Designing a minibinder against the gliding motility lipoprotein GldH

The target was GldH from Flavobacteriia: MVLGKKHKTSLMIVLLLGLGACSNGSGYSAYQSISNEGMASTPYVFDLSDSSFEEKPYNFYIRLRNDNSYAFTNIFLICTLKAGNEFVLQDTLEYAMAAPEGSWLGKGFTEVKESKLWWKEGVEIPSKKPLVIELSQAMRNNGEPLGVKALKGIVSVGVSIEAQE

The starting binder was a 69-residue minibinder: NSGGNKMKKYDTEEFYLNFKLADIYEKIQDKRDEYPDPGSPEAIKYDKQLEKLKKIILKNPPEIATPRN

Here is the predicted structure of the unmutated complex.
Amino acid sequence: MVLGKKHKTSLMIVLLLGLGACSNGSGYSAYQSISNEGMASTPYVFDLSDSSFEEKPYNFYIRLRNDNSYAFTNIFLICTLKAGNEFVLQDTLEYAMAAPEGSWLGKGFTEVKESKLWWKEGVEIPSKKPLVIELSQAMRNNGEPLGVKALKGIVSVGVSIEAQE
Amino acid sequence: NSGGNKMKKYDTEEFYLNFKLADIYEKIQDKRDEYPDPGSPEAIKYDKQLEKLKKIILKNPPEIATPRN
Repeated sequence: MVLGKKHKTSLMIVLLLGLGACSNGSGYSAYQSISNEGMASTPYVFDLSDSSFEEKPYNFYIRLRNDNSYAFTNIFLICTLKAGNEFVLQDTLEYAMAAPEGSWLGKGFTEVKESKLWWKEGVEIPSKKPLVIELSQAMRNNGEPLGVKALKGIVSVGVSIEAQE
Repeated sequence: NSGGNKMKKYDTEEFYLNFKLADIYEKIQDKRDEYPDPGSPEAIKYDKQLEKLKKIILKNPPEIATPRN
């Protein structure tokens, strides 16, 4: 699902400065459904190239939806922003998904819970294309040299990018 | 951060190297599986390689999944 939203807040500022008018900033939001086989170990790609971003800072979030079959209280993600096929940002992040006693931290009235995971605030989005976010999971069971191949119970993965206020 | 999900940051190059070593481990494991007699010279060689590589991979394993109750 892609959410486009336009705001008129910058019009008044541009009139005062006499420089190029900025249209309403729009964010980006997209989700990819995950099959019942689970979140794969290969990257999930979000192509932002057709999105319009203003020259201002944006906050980057990862969106995960899980059901009760997700077996872990945490998740490790490698989050990458590329512009013009060059790395701009790359972070490896561990997020809590459940409290120590097992209750989910995500929100929802159904068994599916959504987590809005902070990745990076105040990003100046490059203009170079292609503009791409890649998300991959990087999980390992204790004592196992191989990574977990698929995270069952993750039912969607997404990205949201919001203009910083 | 204002979210309810606690976040910790890790060294990405260390993660990539560790996962590259895991890829190598998997390839050696595939070769090991071709020799079902554990006493064969090939099986012994691959078992030693796998044991050594496993120790390297797991020395400081930052990406440990925590089971949920």

However plausible they may seem, all structures and binding effects described here were computed, not measured.

In step 1, the G3N variant was predicted to engage the target about as strongly as the starting binder, which remained the parent sequence. Binder Gly3, in the N-terminal loop, had no steady contact, and asparagine only grazed target Leu105. Binder Asn5 gained a hydrogen bond to target Ser115, apparently to little effect.

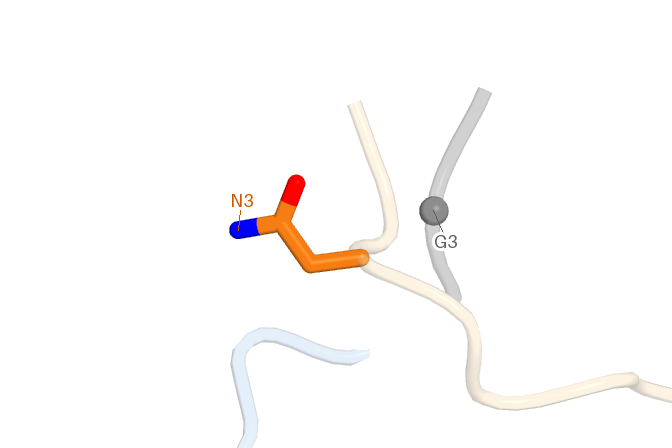
G3N, with no target residue near enough to draw; close-ups show old side chains in gray, new ones in orange and target residues in blue. Dashes in these pictures mark polar contacts in a single prediction; some don't hold up in repeat predictions, and the text doesn't count them.

Step 2 introduced Y10Q/F15N/Y16H/I64Y. Predicted affinity was far lower, and the mutations were dropped. Binder Tyr10, Phe15 and Tyr16 had covered target strand residues including Phe76, Ile78 and Thr92, while Ile64 lay against target Asn142. Making the aromatic cluster smaller and more polar may have cost nonpolar burial, but no reliable complex emerged to inspect.

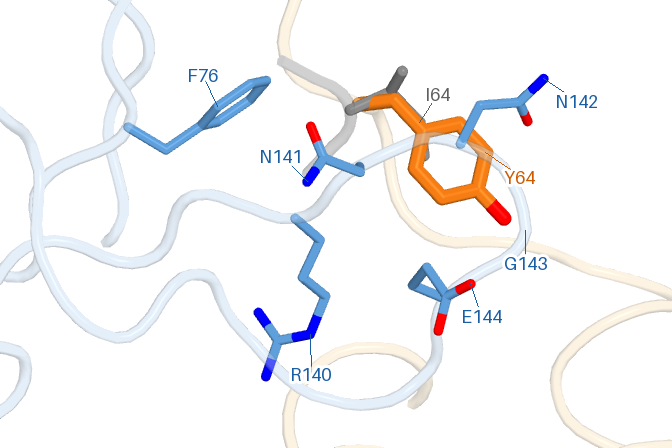
I64Y with target Phe76 and Arg140 through Glu144.

In step 3, F15E was computed to be unfavorable for binding and was discarded. Phe15, in the binder's first helix, had rested on target Phe76, Thr92 and Ala138; glutamate reached only Thr92. A carboxylate is costly to bury, and this largely nonpolar patch probably suited the ring better.

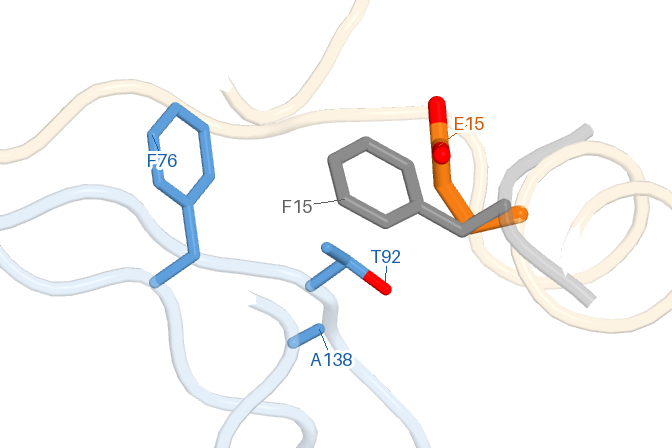
F15E with target Phe76, Thr92 and Ala138.

In step 4, the T12L variant engaged the target less strongly than the parent sequence in the prediction and was not kept. Thr12, in the first helix, had hydrogen-bonded to both the backbone and side chain of target Thr92. Leucine still packed against target Gln90 but had no hydroxyl, which likely explained the loss.

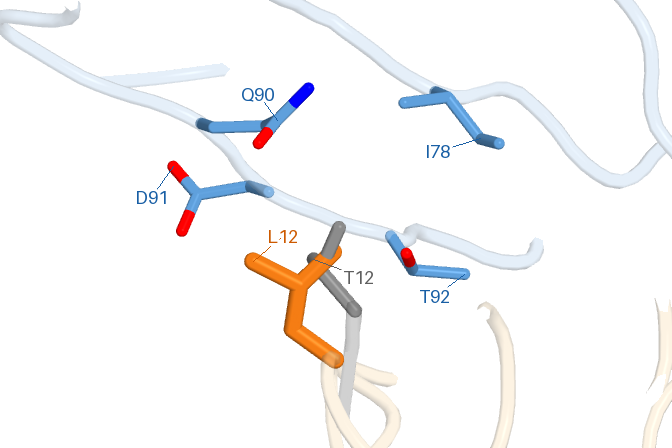
T12L with target Ile78, Gln90, Asp91 and Thr92.

Step 5 combined N5L/Y16F/L58V/I64T. Modelled affinity was lower, so the parent sequence stayed. Binder position 5 lost its hold on target Ala96 and Leu117, and position 16 on target Ile78 and Gln90. Val58 kept leucine's contacts. Thr64 reached target Phe76 and hydrogen-bonded to the Arg140 backbone, while binder Glu63 lost its own backbone bond there. The individual effects could not be separated.

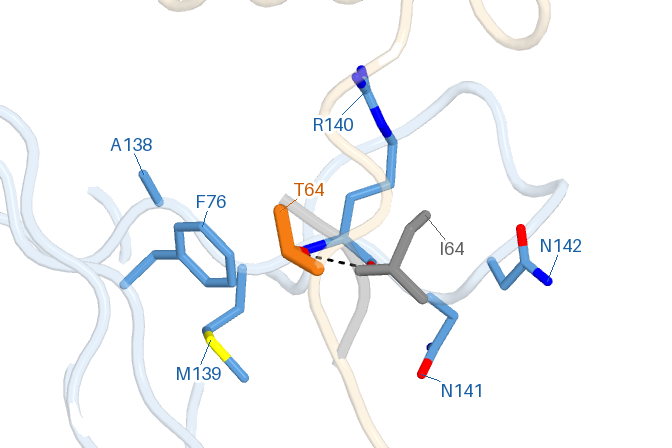
I64T with target Phe76 and Ala138 through Asn142.

In step 6, A22V/K54L/L58E/A65Q was predicted to be highly unfavorable and was rejected. The original residues had all faced the target loop from Arg140 to Leu146. Glu58 might have been repelled by target Glu144, or Gln65 crowded beside target Phe72, but without a dependable complex these remained guesses.

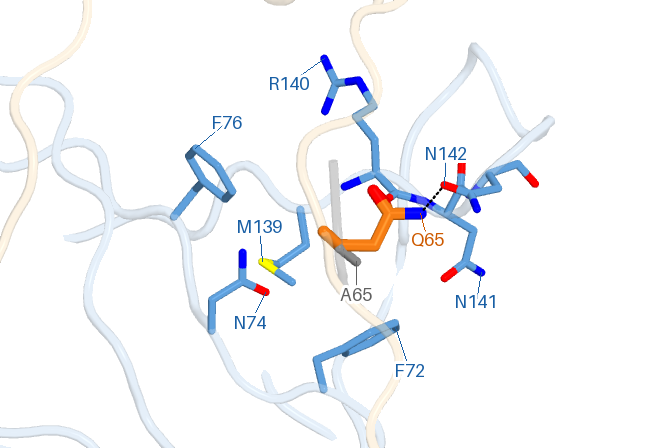
A65Q with target Phe72, Asn74, Phe76 and Met139 through Asn142.

In step 7, the K8P/K9D/F19M/L58H variant was predicted to engage the target far less strongly than the parent sequence and was set aside. No trustworthy complex was obtained. Binder Lys8 had paired its backbone with target Glu94, and Lys9 had formed a salt bridge with target Asp91. Proline lacks the amide hydrogen used in strand pairing, and aspartate would face a like charge, so either could have contributed.

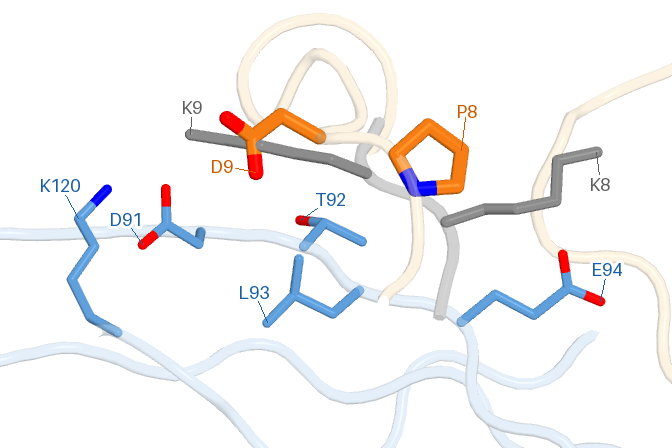
K9D and K8P with target Asp91 through Glu94 and Lys120.

Step 8 tested Y16K. Predicted affinity was about the same, and the parent sequence was retained. In the binder's first helix, lysine gave up tyrosine's packing on target Ile78 and Gln90 but preserved the hydrogen bond to Gln90. The ring therefore seemed dispensable when a polar tip could still reach that partner.

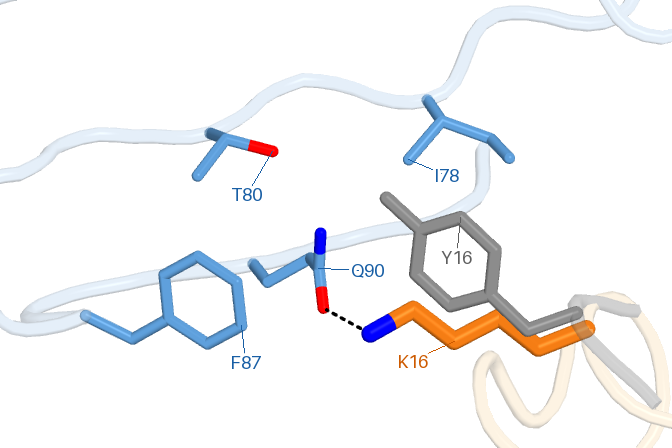
Y16K with target Ile78, Thr80, Phe87 and Gln90.

In step 9, N5G/F19L/A22E/N69S had an unfavorable computed effect and was dropped. Gly5 lost asparagine's contacts with target Ala96 and Leu117, and binder Asn18 lost its hydrogen bond to target Arg140. Leu19 still touched target Ala138, Glu22 gained contacts with target Leu146 and Gly147, and Ser69 made only glancing contact. The losses may have outweighed the gains.

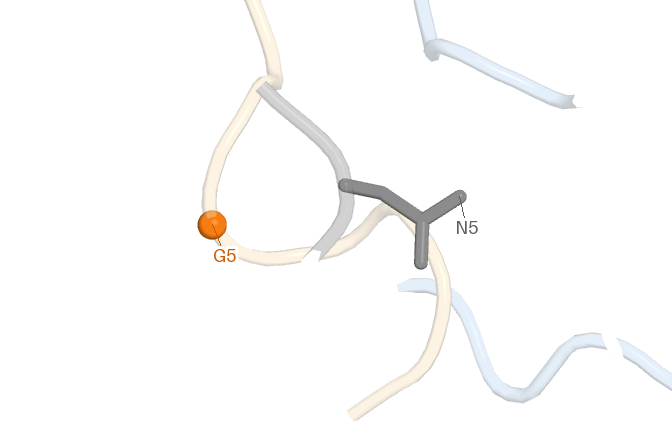
N5G, with the old binder laid onto the new pose and no target residue near enough to draw.

In step 10, the F19W variant was modelled as engaging the target about as strongly as the parent sequence and was not adopted. The larger ring on the binder's first helix kept target Ala138 and also reached Arg140 and Gly147. There was evidently room for it, but more contact brought no clear benefit.

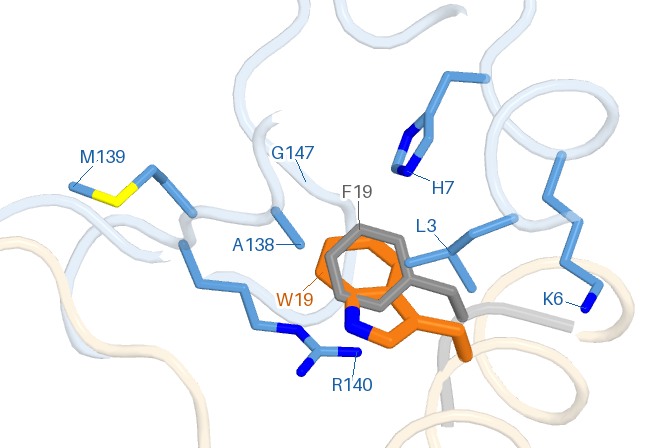
F19W with target residues including Ala138, Met139, Arg140 and Gly147.

Step 11 introduced K6R/F15P/F19Y/I64Q. Predicted affinity was far lower, and the set was discarded. Arg6 lost the backbone bond to target Ala96, Tyr19 left target Ala138, and Gln64 kept isoleucine's contacts. Pro15 touched only target Thr92, as glutamate had in step 3. Since proline also disrupts helices, it was a plausible culprit, though not an isolated one.

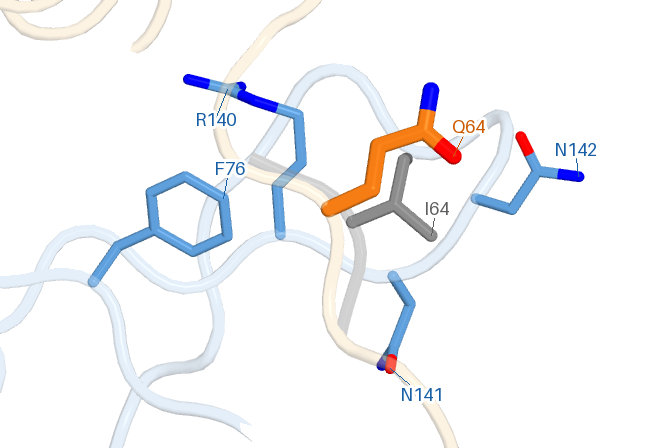
I64Q with target Phe76, Arg140, Asn141 and Asn142.

In step 12, K9L was predicted to be unfavorable and was not kept. On the binder's short strand, leucine packed against target Asp91 and Leu93 as lysine had, but could not form the salt bridge to Asp91. That charge pair apparently mattered more than relieving any repulsion from nearby target Lys120.

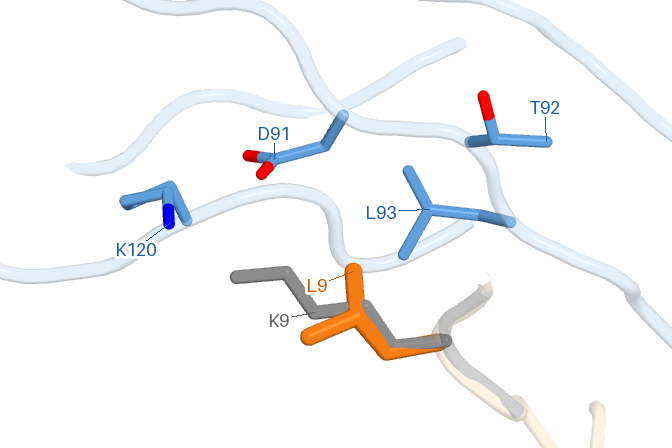
K9L with target Asp91, Thr92, Leu93 and Lys120.

In step 13, the I57W variant was predicted to engage the target far less strongly than the parent sequence and was rejected. Both side chains, in the binder's second helix, touched target Pro145. Contacts around target Arg140 were rearranged, and binder Leu58 lost target Glu144. Tryptophan's bulk may have disturbed the fit against this loop, although the contacts did not fully explain so large a drop.

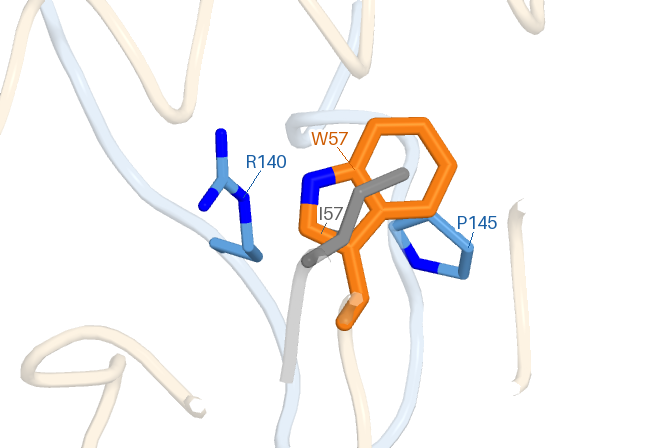
I57W with target Arg140 and Pro145.

Step 14 tested A65Y. Computed affinity was lower, leaving the parent sequence unchanged. Ala65, in the binder's C-terminal loop, had packed on target Phe72 and paired its backbone with target Arg140. Tyrosine hardly reached Phe72, and both it and binder Glu63 lost their backbone bonds to Arg140. A small side chain probably allowed the two chains to lie close together.

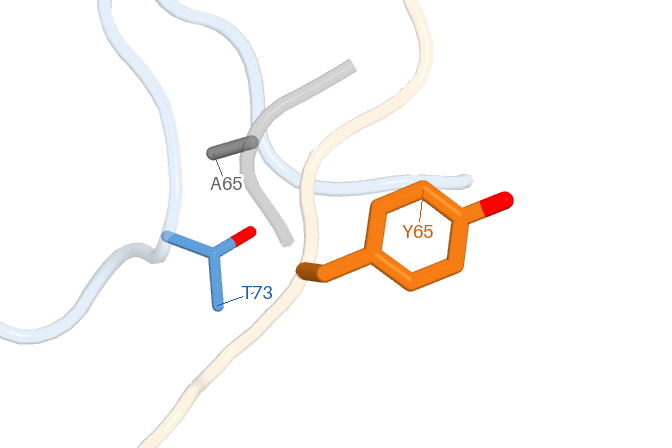
A65Y with target Thr73, with the old binder laid onto the new pose.

In step 15, Y10W/A22V/E63D/R68W was unfavorable for predicted binding and was dropped. Trp10 lost packing on target Glu94, Val22 settled on target Pro145 and Leu146, and Asp63 preserved glutamate's contacts. Trp68 lost target Phe72 but added contacts with Tyr70, Ala71 and Ala98. This mix of changes offered no clear explanation.

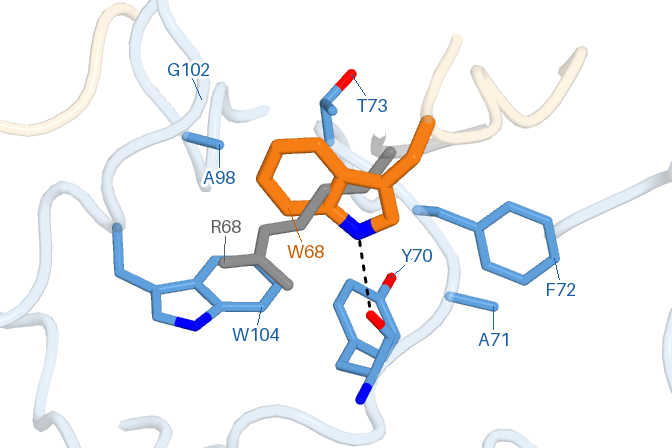
R68W with target Tyr70 through Thr73, Ala98, Gly102 and Trp104.

In step 16, the Y10F/N18D/F19Y/A65P variant was predicted to engage the target far less strongly than the parent sequence and was discarded. No reliable complex was found. Phe10 lacked the hydroxyl that had probably bonded to target Glu94, and Pro65 could not donate a backbone hydrogen bond toward target Arg140. Either might have hurt, as might the other two mutations.

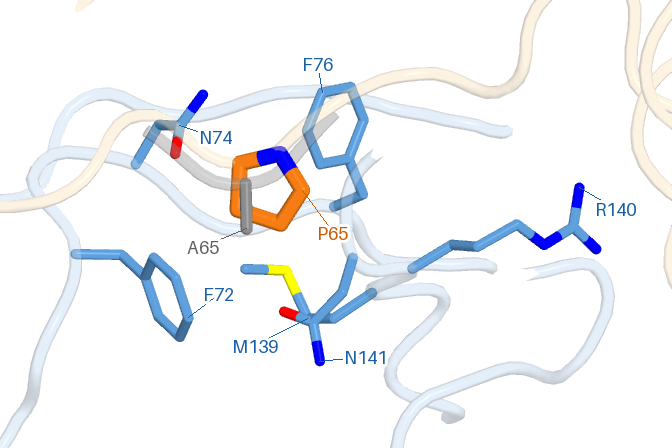
A65P with target Phe72, Asn74, Phe76 and Met139 through Asn141.

Step 17 combined S2I/N18Y/P61F/R68K. Predicted affinity was higher, and this variant became the parent sequence. In the first helix, Asn18 had hydrogen-bonded to target Arg140; Tyr18 packed against that arginine and bonded to the backbone of target Pro145 and Gly147. A tyrosine can do both because it carries a hydroxyl beyond a flat ring. Phe61, in the C-terminal loop, gained a backbone hydrogen bond to target Arg140, while binder Glu63 lost its packing and backbone bond there. Lys68 kept most of arginine's contacts, and Ile2 had no steady partner. A better grip around Arg140 was a reasonable explanation, but no single mutation could be credited.

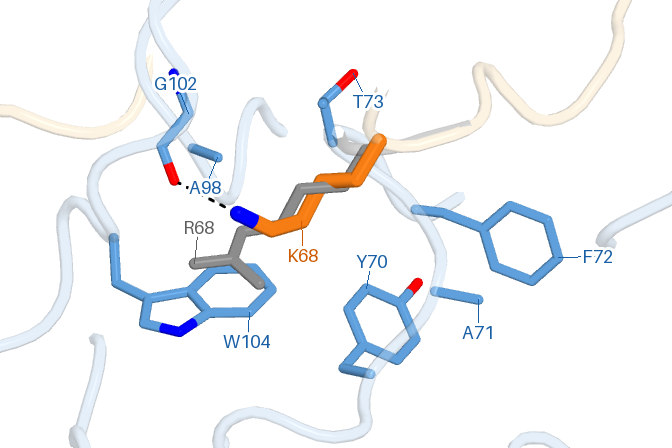
R68K with target Tyr70 through Thr73, Ala98, Gly102 and Trp104.

In step 18, K6E/F19H/F61W/K68Y was computed to be highly unfavorable relative to the new parent sequence and was rejected. Glu6 and Trp61 kept their backbone bonds, and Tyr68 added packing on target Ala71, Ala98 and Gly102. However, His19 largely lost phenylalanine's contact with target Ile78 and Ala138, and binder Tyr16 let go of target Gln90. A loosened first helix may have contributed.

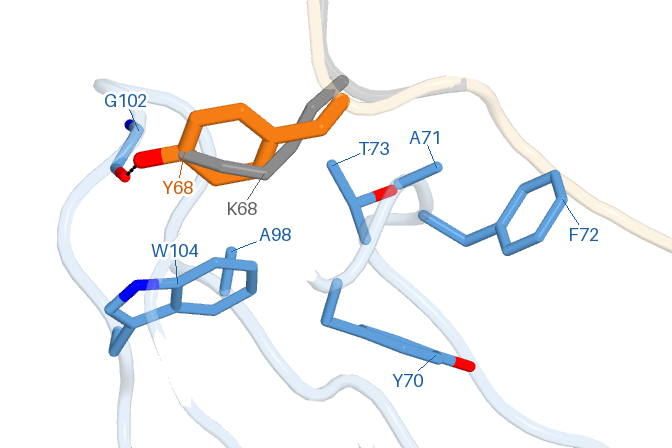
K68Y with target Tyr70 through Thr73, Ala98, Gly102 and Trp104.

In step 19, the I64T variant was predicted to engage the target more strongly than the parent sequence and was kept. Threonine retained the backbone bond to target Asn74, traded packing on Asn142 for Phe76, and added hydrogen bonds to the backbone of target Ala138 and Arg140. Binder Pro62 also gained a backbone bond to Arg140. Branched like isoleucine but bearing a hydroxyl, threonine seemed suited to a site where an aromatic ring adjoined exposed backbone. The same mutation had been part of the unfavorable set in step 5, where its companions or the different parent sequence may have masked its value.

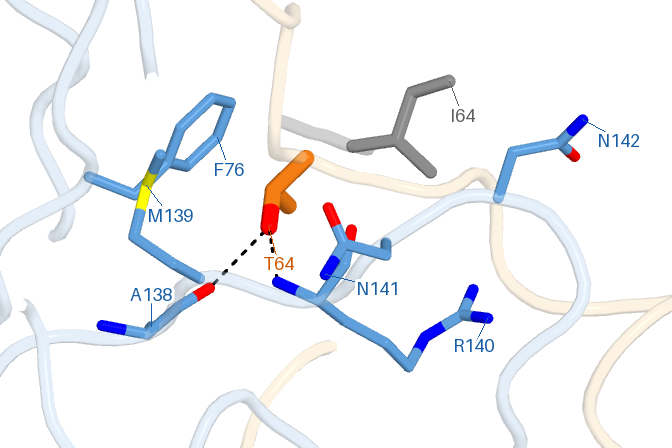
I64T with target Phe76 and Ala138 through Asn142.

The best design overall carried S2I/N18Y/P61F/I64T/R68K and was predicted to bind far better than the starting binder, with a confidently modelled interface: NIGGNKMKKYDTEEFYLYFKLADIYEKIQDKRDEYPDPGSPEAIKYDKQLEKLKKIILKNFPETATPKN

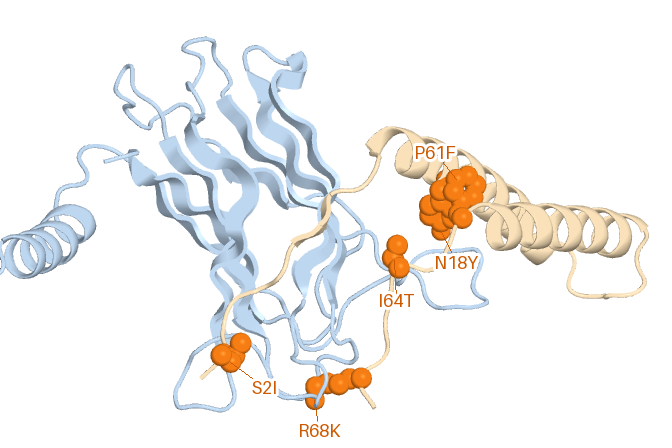
The whole final complex, with the target in pale blue, the binder in pale orange and side chains that differ from the start as orange spheres.

Along the target's Gln90 to Ala96 stretch, the predictions favored a binder that paired through its backbone at positions 6, 8 and 10, with Lys9 opposite target Asp91 and the Thr12 hydroxyl on target Thr92. They favored the nonpolar ring of binder Phe15 over target Phe76 and Ala138. Binder Met7 and Tyr10 added packing, though neither was tested alone. Position 16 accepted tyrosine or lysine, both bonding to target Gln90, and position 19 accepted phenylalanine or tryptophan.

Around the target's Arg140 loop, the predictions favored hydrogen bonds to the backbone, supplied by binder Thr64 and, within a combined change, Tyr18. They also favored a compact Ile57 against target Pro145 and a small Ala65 beside target Phe72, with the binder's tail running on along target Ala71 to Asn74. The changes to avoid were a negative charge at 15, leucine at 9 or 12, bulky rings at 57 or 65 and, more tentatively, proline at 8, 15 or 65. Extra contact from a larger side chain did not by itself improve predicted binding.